# Replacements in an antibody Fv against a sugar-phosphate isomerase

The target was a bacterial RpiB/LacA/LacB family sugar-phosphate isomerase: MIIAIGNDHHGFEQKRIIKEQLQLPHYTIEWLDAGSFSTERVDYPSYGIAVARALCKGQAQYGILLCGTGVGMAIVTNRFKGIYAALAWNEELAQKSKEDDNANILVIPSDYVTNEQVVSMITAWLSAPFKGGRYQDRITMIDKLGGAE

Starting Fv, with heavy (HC) and light (LC) chains each numbered sequentially: VH: EVQLQESGPSLVKPSQTLSLTCSVTGDSITNNAWSWIRKFPGNKLEYMGYITYRGKTTYHPSLKSRISITRDTSKNQHYLQLSSVTTEDTATYYCANFFGTYWGEGTLVTVSA VL: DIVLTQSPATLSVTPGDSVSLSCRASQSVDFELHWYQQKSHESPRLLIKYTSFLESGIPSRFSGSGSGTDFTLSINSVETEDFGMYFCQQSYEFPFTFGGGTKLEIK

The two are predicted to dock like this:
Amino acid sequence: MIIAIGNDHHGFEQKRIIKEQLQLPHYTIEWLDAGSFSTERVDYPSYGIAVARALCKGQAQYGILLCGTGVGMAIVTNRFKGIYAALAWNEELAQKSKEDDNANILVIPSDYVTNEQVVSMITAWLSAPFKGGRYQDRITMIDKLGGAE
Amino acid sequence: EVQLQESGPSLVKPSQTLSLTCSVTGDSITNNAWSWIRKFPGNKLEYMGYITYRGKTTYHPSLKSRISITRDTSKNQHYLQLSSVTTEDTATYYCANFFGTYWGEGTLVTVSA
Amino acid sequence: DIVLTQSPATLSVTPGDSVSLSCRASQSVDFELHWYQQKSHESPRLLIKYTSFLESGIPSRFSGSGSGTDFTLSINSVETEDFGMYFCQQSYEFPFTFGGGTKLEIK
């Protein structure tokens, strides 16, 4: 599975931890790393754009974004058609975002999530199945909104 | 910190295969996708293609019959092969990561009889 | 393939001048237009991504604007280190393509 990953300076160290420690049974993880690549202060939107576009173009199946609160990353990525970015700050929210909403991007608020939590959150999210059925019907309603502008 | 370095022959005869190596230090090639770009005389740049960690490749359509990009994760290297070269393949060849953040120093390859 | 046309081909300026470099696409690339600098005997250096976002470590005198088919790189108060080649590149559609370049040179 190919995962696009991006961060601002707040998420730099947690990205390193994720790439070193994340392992999923029965999957080999491939990374498409958009940066940033240092702790130097950066503007987060370009990293969110890179990850969202990678998913839109089929270059990656899932995305991970890390920044301070995560709110801006969620805002920027959810502007892209076919992106369902979920801001999650614990394992249960990460799991439910996949089960209920078919989240294909997990946004991690690095200032509010410990280094110990981050791998378990991603594992729960990626291991969780989408429920489908009536949950897919709601996603379909969301998908129709882009034509209203 | 991440560094890319191209290596290979600087002179190749027409009809032969051009073979280049990109060596990556400071990061594992499993942590990104990697590209080959070339710059012709006269400053024209061409994006040749890229390879993912698992070896999935995407090639420029005009090169598809002649190009091969491969990798060796144990050596932390990826490779370019371009077959049936002509003098029009004379260029400086660069390796880079997919997003263009890191570039190698480039290597000039001259195709001449 | 999406063709990117850069103008002017050469721009001669004095340090301290402000300049604008143009990149025009043969079809819309949305905002997926990037700018690179290449000095003599160096590899390309990413300056600006997605039209207007400065890459880490790039001076604030560089800025980018545009959308769709028409894009501009601006340098406010050119410094001697800025002379060299400038290329635009699109990532909207594969194959990714580059413009022909603008040479920024000292007057």

All structures and effects below were predicted by a model, and none was checked by experiment.

## LC Phe53 to Ser

LC Phe53 in CDR-L2, which rested against target Pro45, Ser46 and Ile49, was changed to Ser. Predicted binding was much weaker than for the starting design, which remained the current lead. The mutant could not be placed reliably, probably because Ser was too small and polar to cover this helical patch.

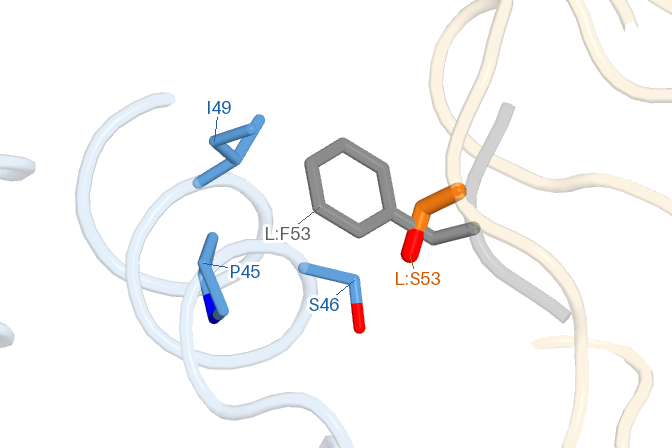
LC Phe53 to Ser beside target Pro45, Ser46 and Ile49, with the old side chain gray, the new one orange and target residues blue. The close-ups each come from a single predicted structure, whose polar contacts are dashed; the text counts only contacts that most of the models share.

## LC Tyr50 to Arg

Arg replaced LC Tyr50, a CDR-L2 residue touching target Ile49 and Ala50. This mutant was predicted to bind far worse, with no dependable binding mode. A flexible, charged side chain likely suited these nonpolar residues poorly, especially with target Arg53 nearby.

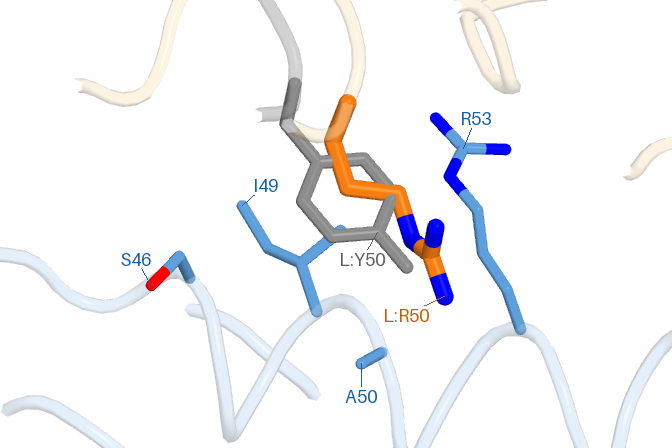
LC Tyr50 to Arg near target Ile49, Ala50 and Arg53.

## HC Phe99 to Arg and LC Lys49 to Glu

HC Phe99 in CDR-H3, lying against target Leu32, Asp33, Ala34 and Ala50, became Arg. Framework residue LC Lys49, which touched target Ser46 and hydrogen-bonded to Tyr47, became Glu. The pair was expected to reduce affinity sharply, and no convincing complex emerged. Either burying a charge or reversing one could have been responsible.

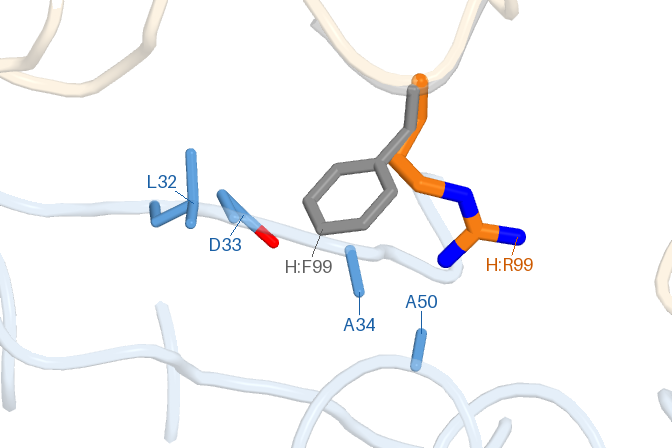
HC Phe99 to Arg, overlaid on the earlier pose, with target Leu32, Asp33, Ala34 and Ala50.

## HC Tyr53 to Leu and LC Tyr50 to Ile

Leu replaced HC Tyr53 in CDR-H2, against target Glu30, and Ile replaced LC Tyr50, against target Ile49 and Ala50. The mutant was expected to be a much weaker binder, and its placement was uncertain. Hydrophobicity alone apparently could not substitute for at least one of these tyrosines.

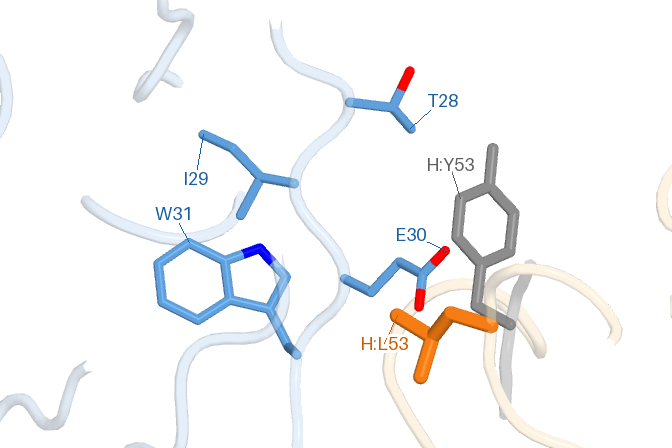
HC Tyr53 to Leu beside target Thr28 through Trp31.

## HC Asn32 to Tyr

HC Asn32 in CDR-H1, which touched target Asp33 and hydrogen-bonded to its backbone, became Tyr. Predicted binding was weaker. Tyr reached target Phe37 but gave up the Asp33 contacts, suggesting that the short polar link was worth more than added ring packing.

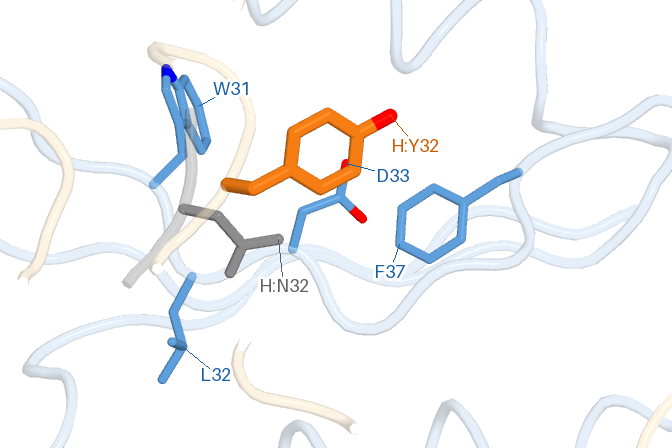
HC Asn32 to Tyr near target Asp33 and Phe37.

## HC Thr101 to Val

HC Thr101 in CDR-H3, touching target Phe37, was changed to Val. Predicted binding was essentially unchanged, and Thr stayed. The similarly shaped Val kept that contact, so the hydroxyl probably contributed little.

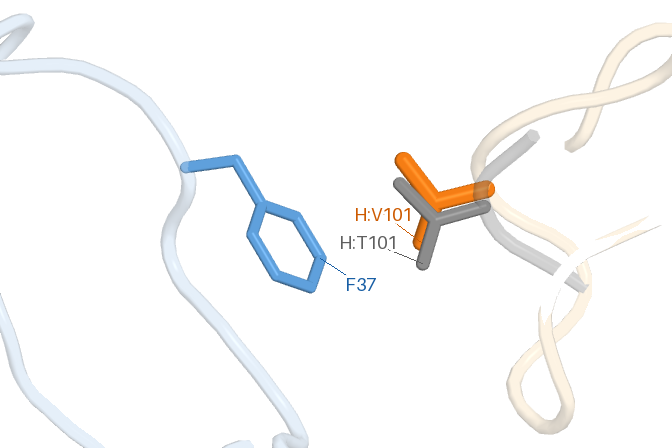
HC Thr101 to Val beside target Phe37.

## HC Lys56 to Arg

Arg replaced HC Lys56, a CDR-H2 residue without a consistent target contact. The replacement was expected to enhance affinity, and this mutant became the current lead. Arg only grazed target Glu30. Its longer reach toward that acid may have helped, though so faint a contact left the explanation uncertain.

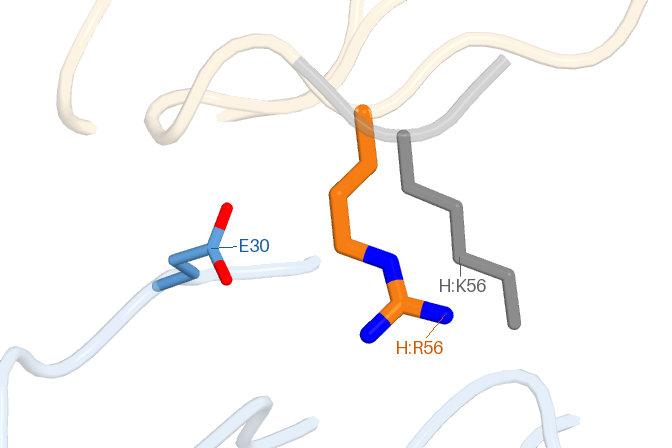
HC Lys56 to Arg near target Glu30.

## LC Phe53 to Trp and LC Tyr92 to Glu

LC Phe53, on target Pro45, Ser46 and Ile49, became Trp, while LC Tyr92 in CDR-L3, whose backbone hydrogen-bonded to target Lys57, became Glu. The mutant was predicted to bind far worse than the current lead.

Trp kept the old contacts and added target Asp43. Glu kept the backbone bond and formed salt bridges with target Arg53 and Lys57, but LC Ser56 lost its hydrogen bond to target Glu40. These contacts did not readily explain so large a drop.

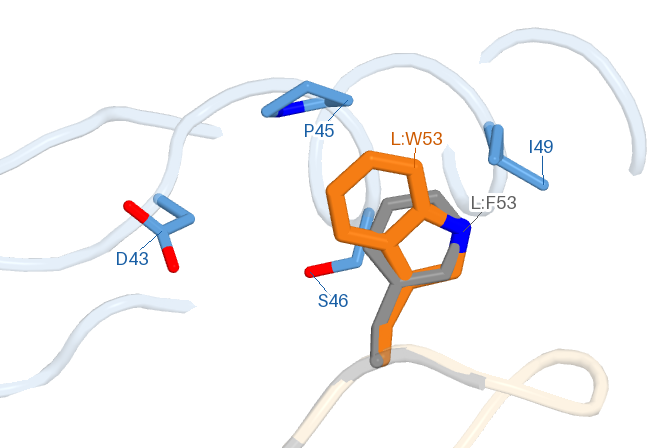
LC Phe53 to Trp with target Asp43, Pro45, Ser46 and Ile49.

## HC Phe98 to Met and LC Tyr50 to Val

Met replaced HC Phe98 in CDR-H3, which contacted target Leu32 and Gln59, and Val replaced LC Tyr50 over target Ile49 and Ala50. Together they were expected to hurt binding badly. The model found no reliable arrangement, perhaps because both replacements removed broad, flat packing surfaces.

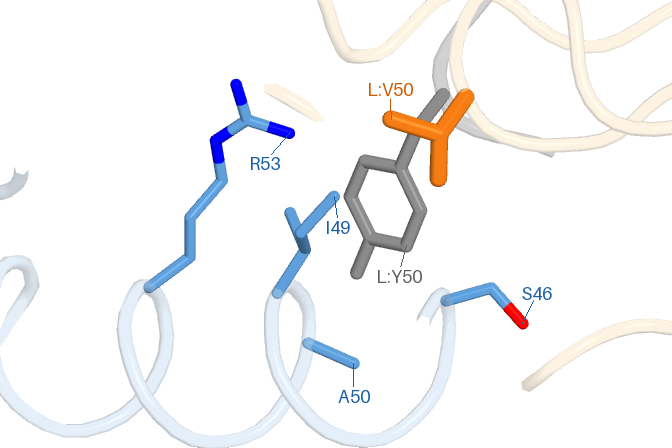
LC Tyr50 to Val near target Ile49 and Ala50.

## HC Phe99 to Leu and LC Tyr50 to Ser

HC Phe99, on target Leu32 through Ala34, became Leu, and LC Tyr50, on target Ile49, became Ser. Both rings had also touched target Ala50. Predicted binding was far weaker, with no trustworthy pose. Shrinking both plausibly left a gap in the interface.

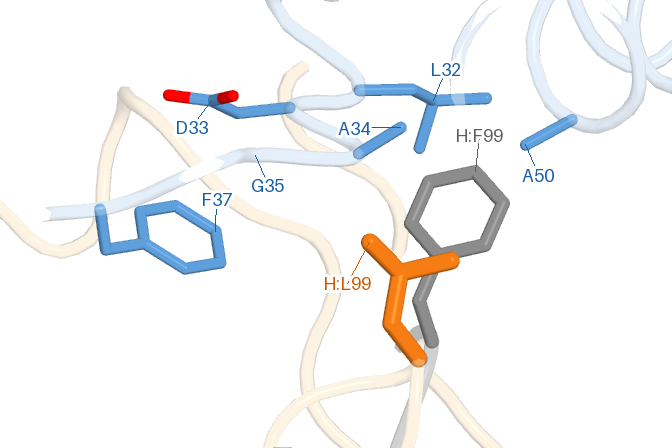
HC Phe99 to Leu, overlaid on the earlier pose, with target Leu32 through Gly35, Phe37 and Ala50.

## HC Thr101 to Met and LC Asp30 to Ala

HC Thr101, beside target Phe37, became Met, and LC Asp30 in CDR-L1, salt-bridged to target Arg53, became Ala. This was expected to reduce affinity greatly. Met touched target Ala34 as well as Phe37, but Ala made no lasting contact, and LC Tyr92 lost its backbone bond to target Lys57. The polar losses may have outweighed the extra packing, although Met could also have contributed to the drop.

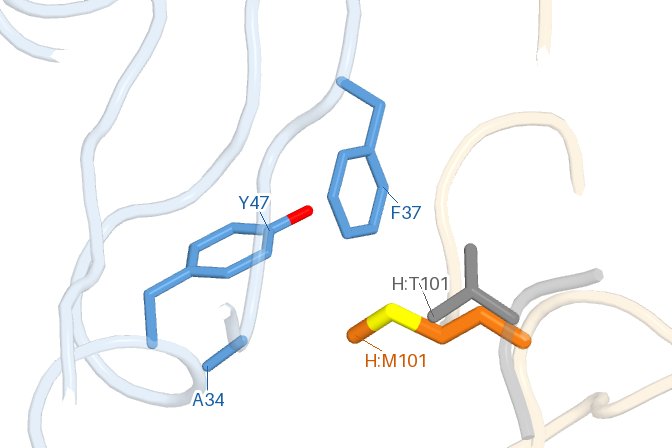
HC Thr101 to Met with target Ala34, Phe37 and Tyr47.

## HC Tyr53 to Arg and LC Asp30 to Lys

Arg replaced HC Tyr53, which lay against target Thr28 and Glu30, and Lys replaced LC Asp30, the partner of target Arg53. The result was expected to be a far weaker binder and could not be positioned with confidence. Repulsion between the new Lys and target Arg53 was one plausible cause.

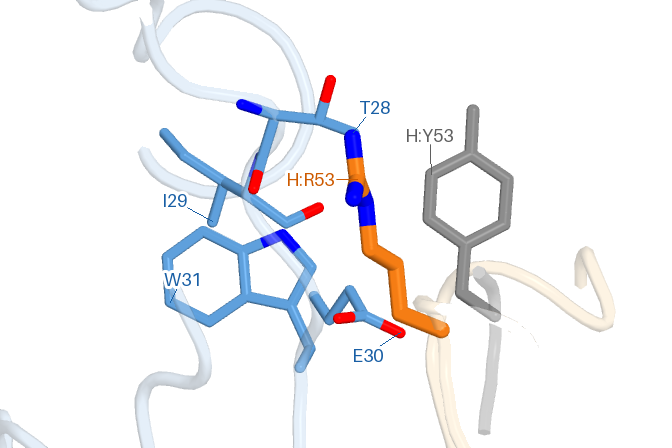
HC Tyr53 to Arg, overlaid on the earlier pose, with target Thr28 through Trp31.

## HC Asn31 to His and HC Asn32 to Asp

In CDR-H1, HC Asn31 became His and HC Asn32 became Asp. The first had touched target Lys19 and bonded to it through its own backbone, while the second had bonded to the backbone of target Asp33. The mutant was predicted to bind better and became the current lead.

Both positions kept their contacts. HC Ala33 gained a backbone-to-backbone hydrogen bond with target Trp31, while LC Tyr92 lost its bond to target Lys57. The loop may have settled better against the target strand, though neither replacement could be credited alone.

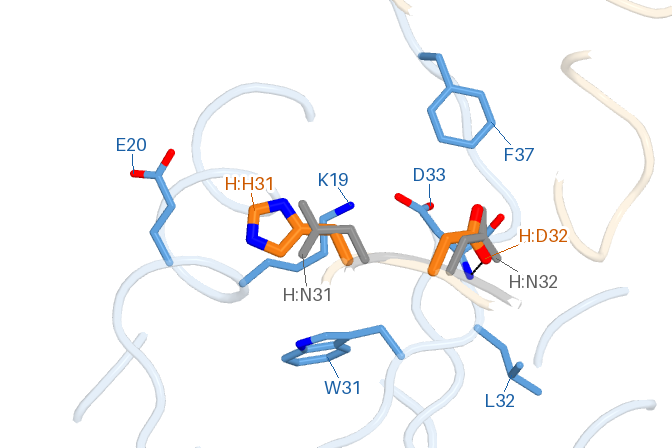
HC Asn31 to His and HC Asn32 to Asp near target Lys19, Trp31 and Asp33.

## LC Glu32 to Leu and LC Phe53 to Val

LC Glu32 in CDR-L1, salt-bridged to target Arg53 and Lys57, became Leu, and LC Phe53, on target Pro45, Ser46 and Ile49, became Val. Predicted binding was much weaker, and the binding mode was unresolved. Losing charge pairing and ring packing along the same helix was probably too costly.

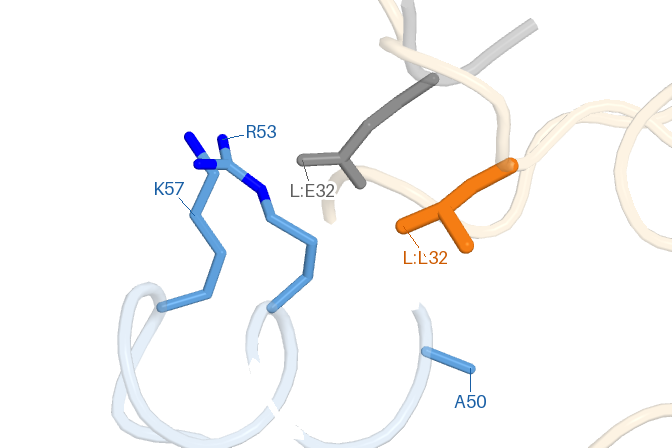
LC Glu32 to Leu with target Ala50, Arg53 and Lys57.

## HC Gly100 to Leu and LC Phe94 to Leu

Leu replaced both HC Gly100 in CDR-H3 and LC Phe94 in CDR-L3, neither of which consistently touched the target. The pair was expected to help binding and was carried into the current lead. Neither Leu made a stable target contact, and HC Asp32 now sat near the like-charged target Asp33. The contacts did not explain the gain, which might have come from altered loop shape.

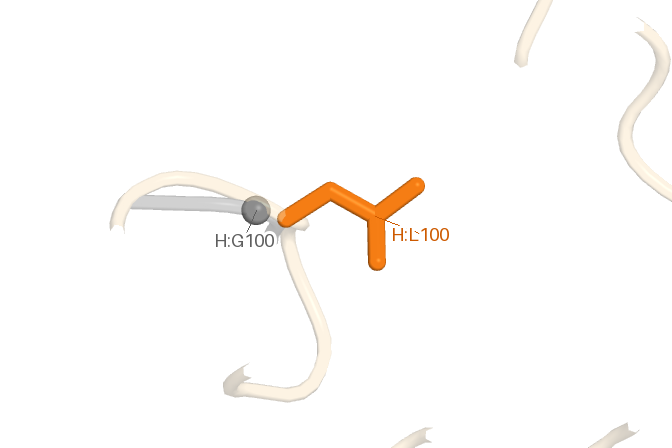
HC Gly100 to Leu, with no target residue close enough to show.

## LC Lys49 to Thr and LC Ser56 to Arg

LC Lys49, hydrogen-bonded to target Ser46 and Tyr47, became Thr, and LC Ser56 in CDR-L2, hydrogen-bonded to target Glu40, became Arg. The mutant was predicted to bind about as well as the current lead and was not kept. Thr only brushed target Ser46, whereas Arg salt-bridged to target Glu40 and touched Val42. The loss and gain may have cancelled.

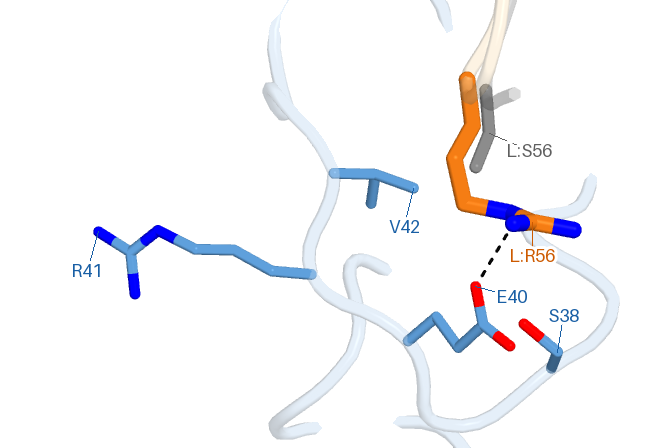
LC Ser56 to Arg near target Glu40 and Val42.

## HC Tyr53 to Ser and HC Phe98 to Tyr

HC Tyr53, on target Thr28 and Glu30, became Ser, and HC Phe98, on target Leu32 and Gln59, became Tyr. Expected affinity was about the same, so the current lead stood.

Ser scarcely reached target Ile29 and Glu30, and HC Arg54 lost its backbone bond to that Glu. The new Tyr still touched target Leu32 and hydrogen-bonded to Gln59, while LC Tyr92 regained its bond to target Lys57. These changes possibly offset each other.

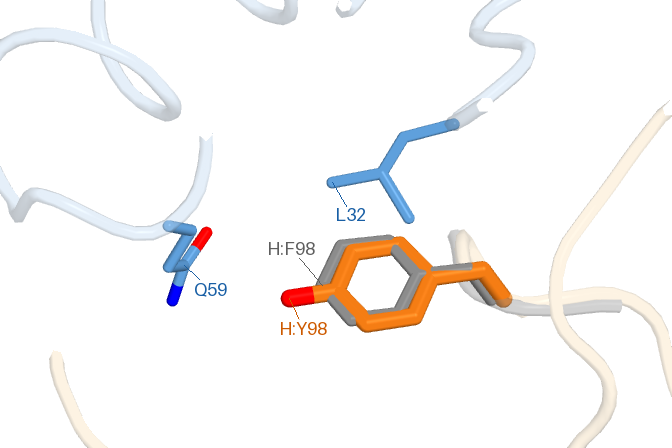
HC Phe98 to Tyr with target Leu32 and Gln59.

## The final design and what the predictions favored

The best design combined HC Asn31 to His, HC Asn32 to Asp, HC Lys56 to Arg, HC Gly100 to Leu and LC Phe94 to Leu. Its predicted binding was far stronger than at the start, with a confidently modelled interface.

Final sequence: VH: EVQLQESGPSLVKPSQTLSLTCSVTGDSITHDAWSWIRKFPGNKLEYMGYITYRGRTTYHPSLKSRISITRDTSKNQHYLQLSSVTTEDTATYYCANFFLTYWGEGTLVTVSA VL: DIVLTQSPATLSVTPGDSVSLSCRASQSVDFELHWYQQKSHESPRLLIKYTSFLESGIPSRFSGSGSGTDFTLSINSVETEDFGMYFCQQSYELPFTFGGGTKLEIK

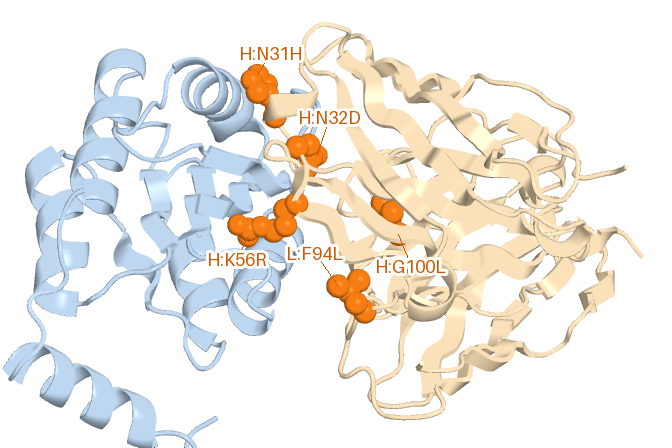
The final complex, with the target pale blue, the binder pale orange and side chains that differ from the start as orange spheres.

The predictions favored aromatic side chains over the target helix from Pro45 to Ala50, specifically LC Tyr50 and LC Phe53. Rings at HC 98 and HC 99, against target Leu32, also appeared important, as did acids at LC 30 and LC 32 near target Arg53 and Lys57. That evidence came only from paired replacements, and the LC Asp30 salt bridge was absent from the final model.

Along the target strand from Glu30 to Asp33, the predictions preferred a short, hydrogen-bonding residue at HC 32, best as Asp paired with HC His31, and Arg at HC 56. Leu at HC 100 and LC 94 was favored as a pair despite making no steady target contact. The predictions argued against shrinking or charging the central rings, removing the acids facing the target's basic residues, or putting a bulky Tyr at HC 32.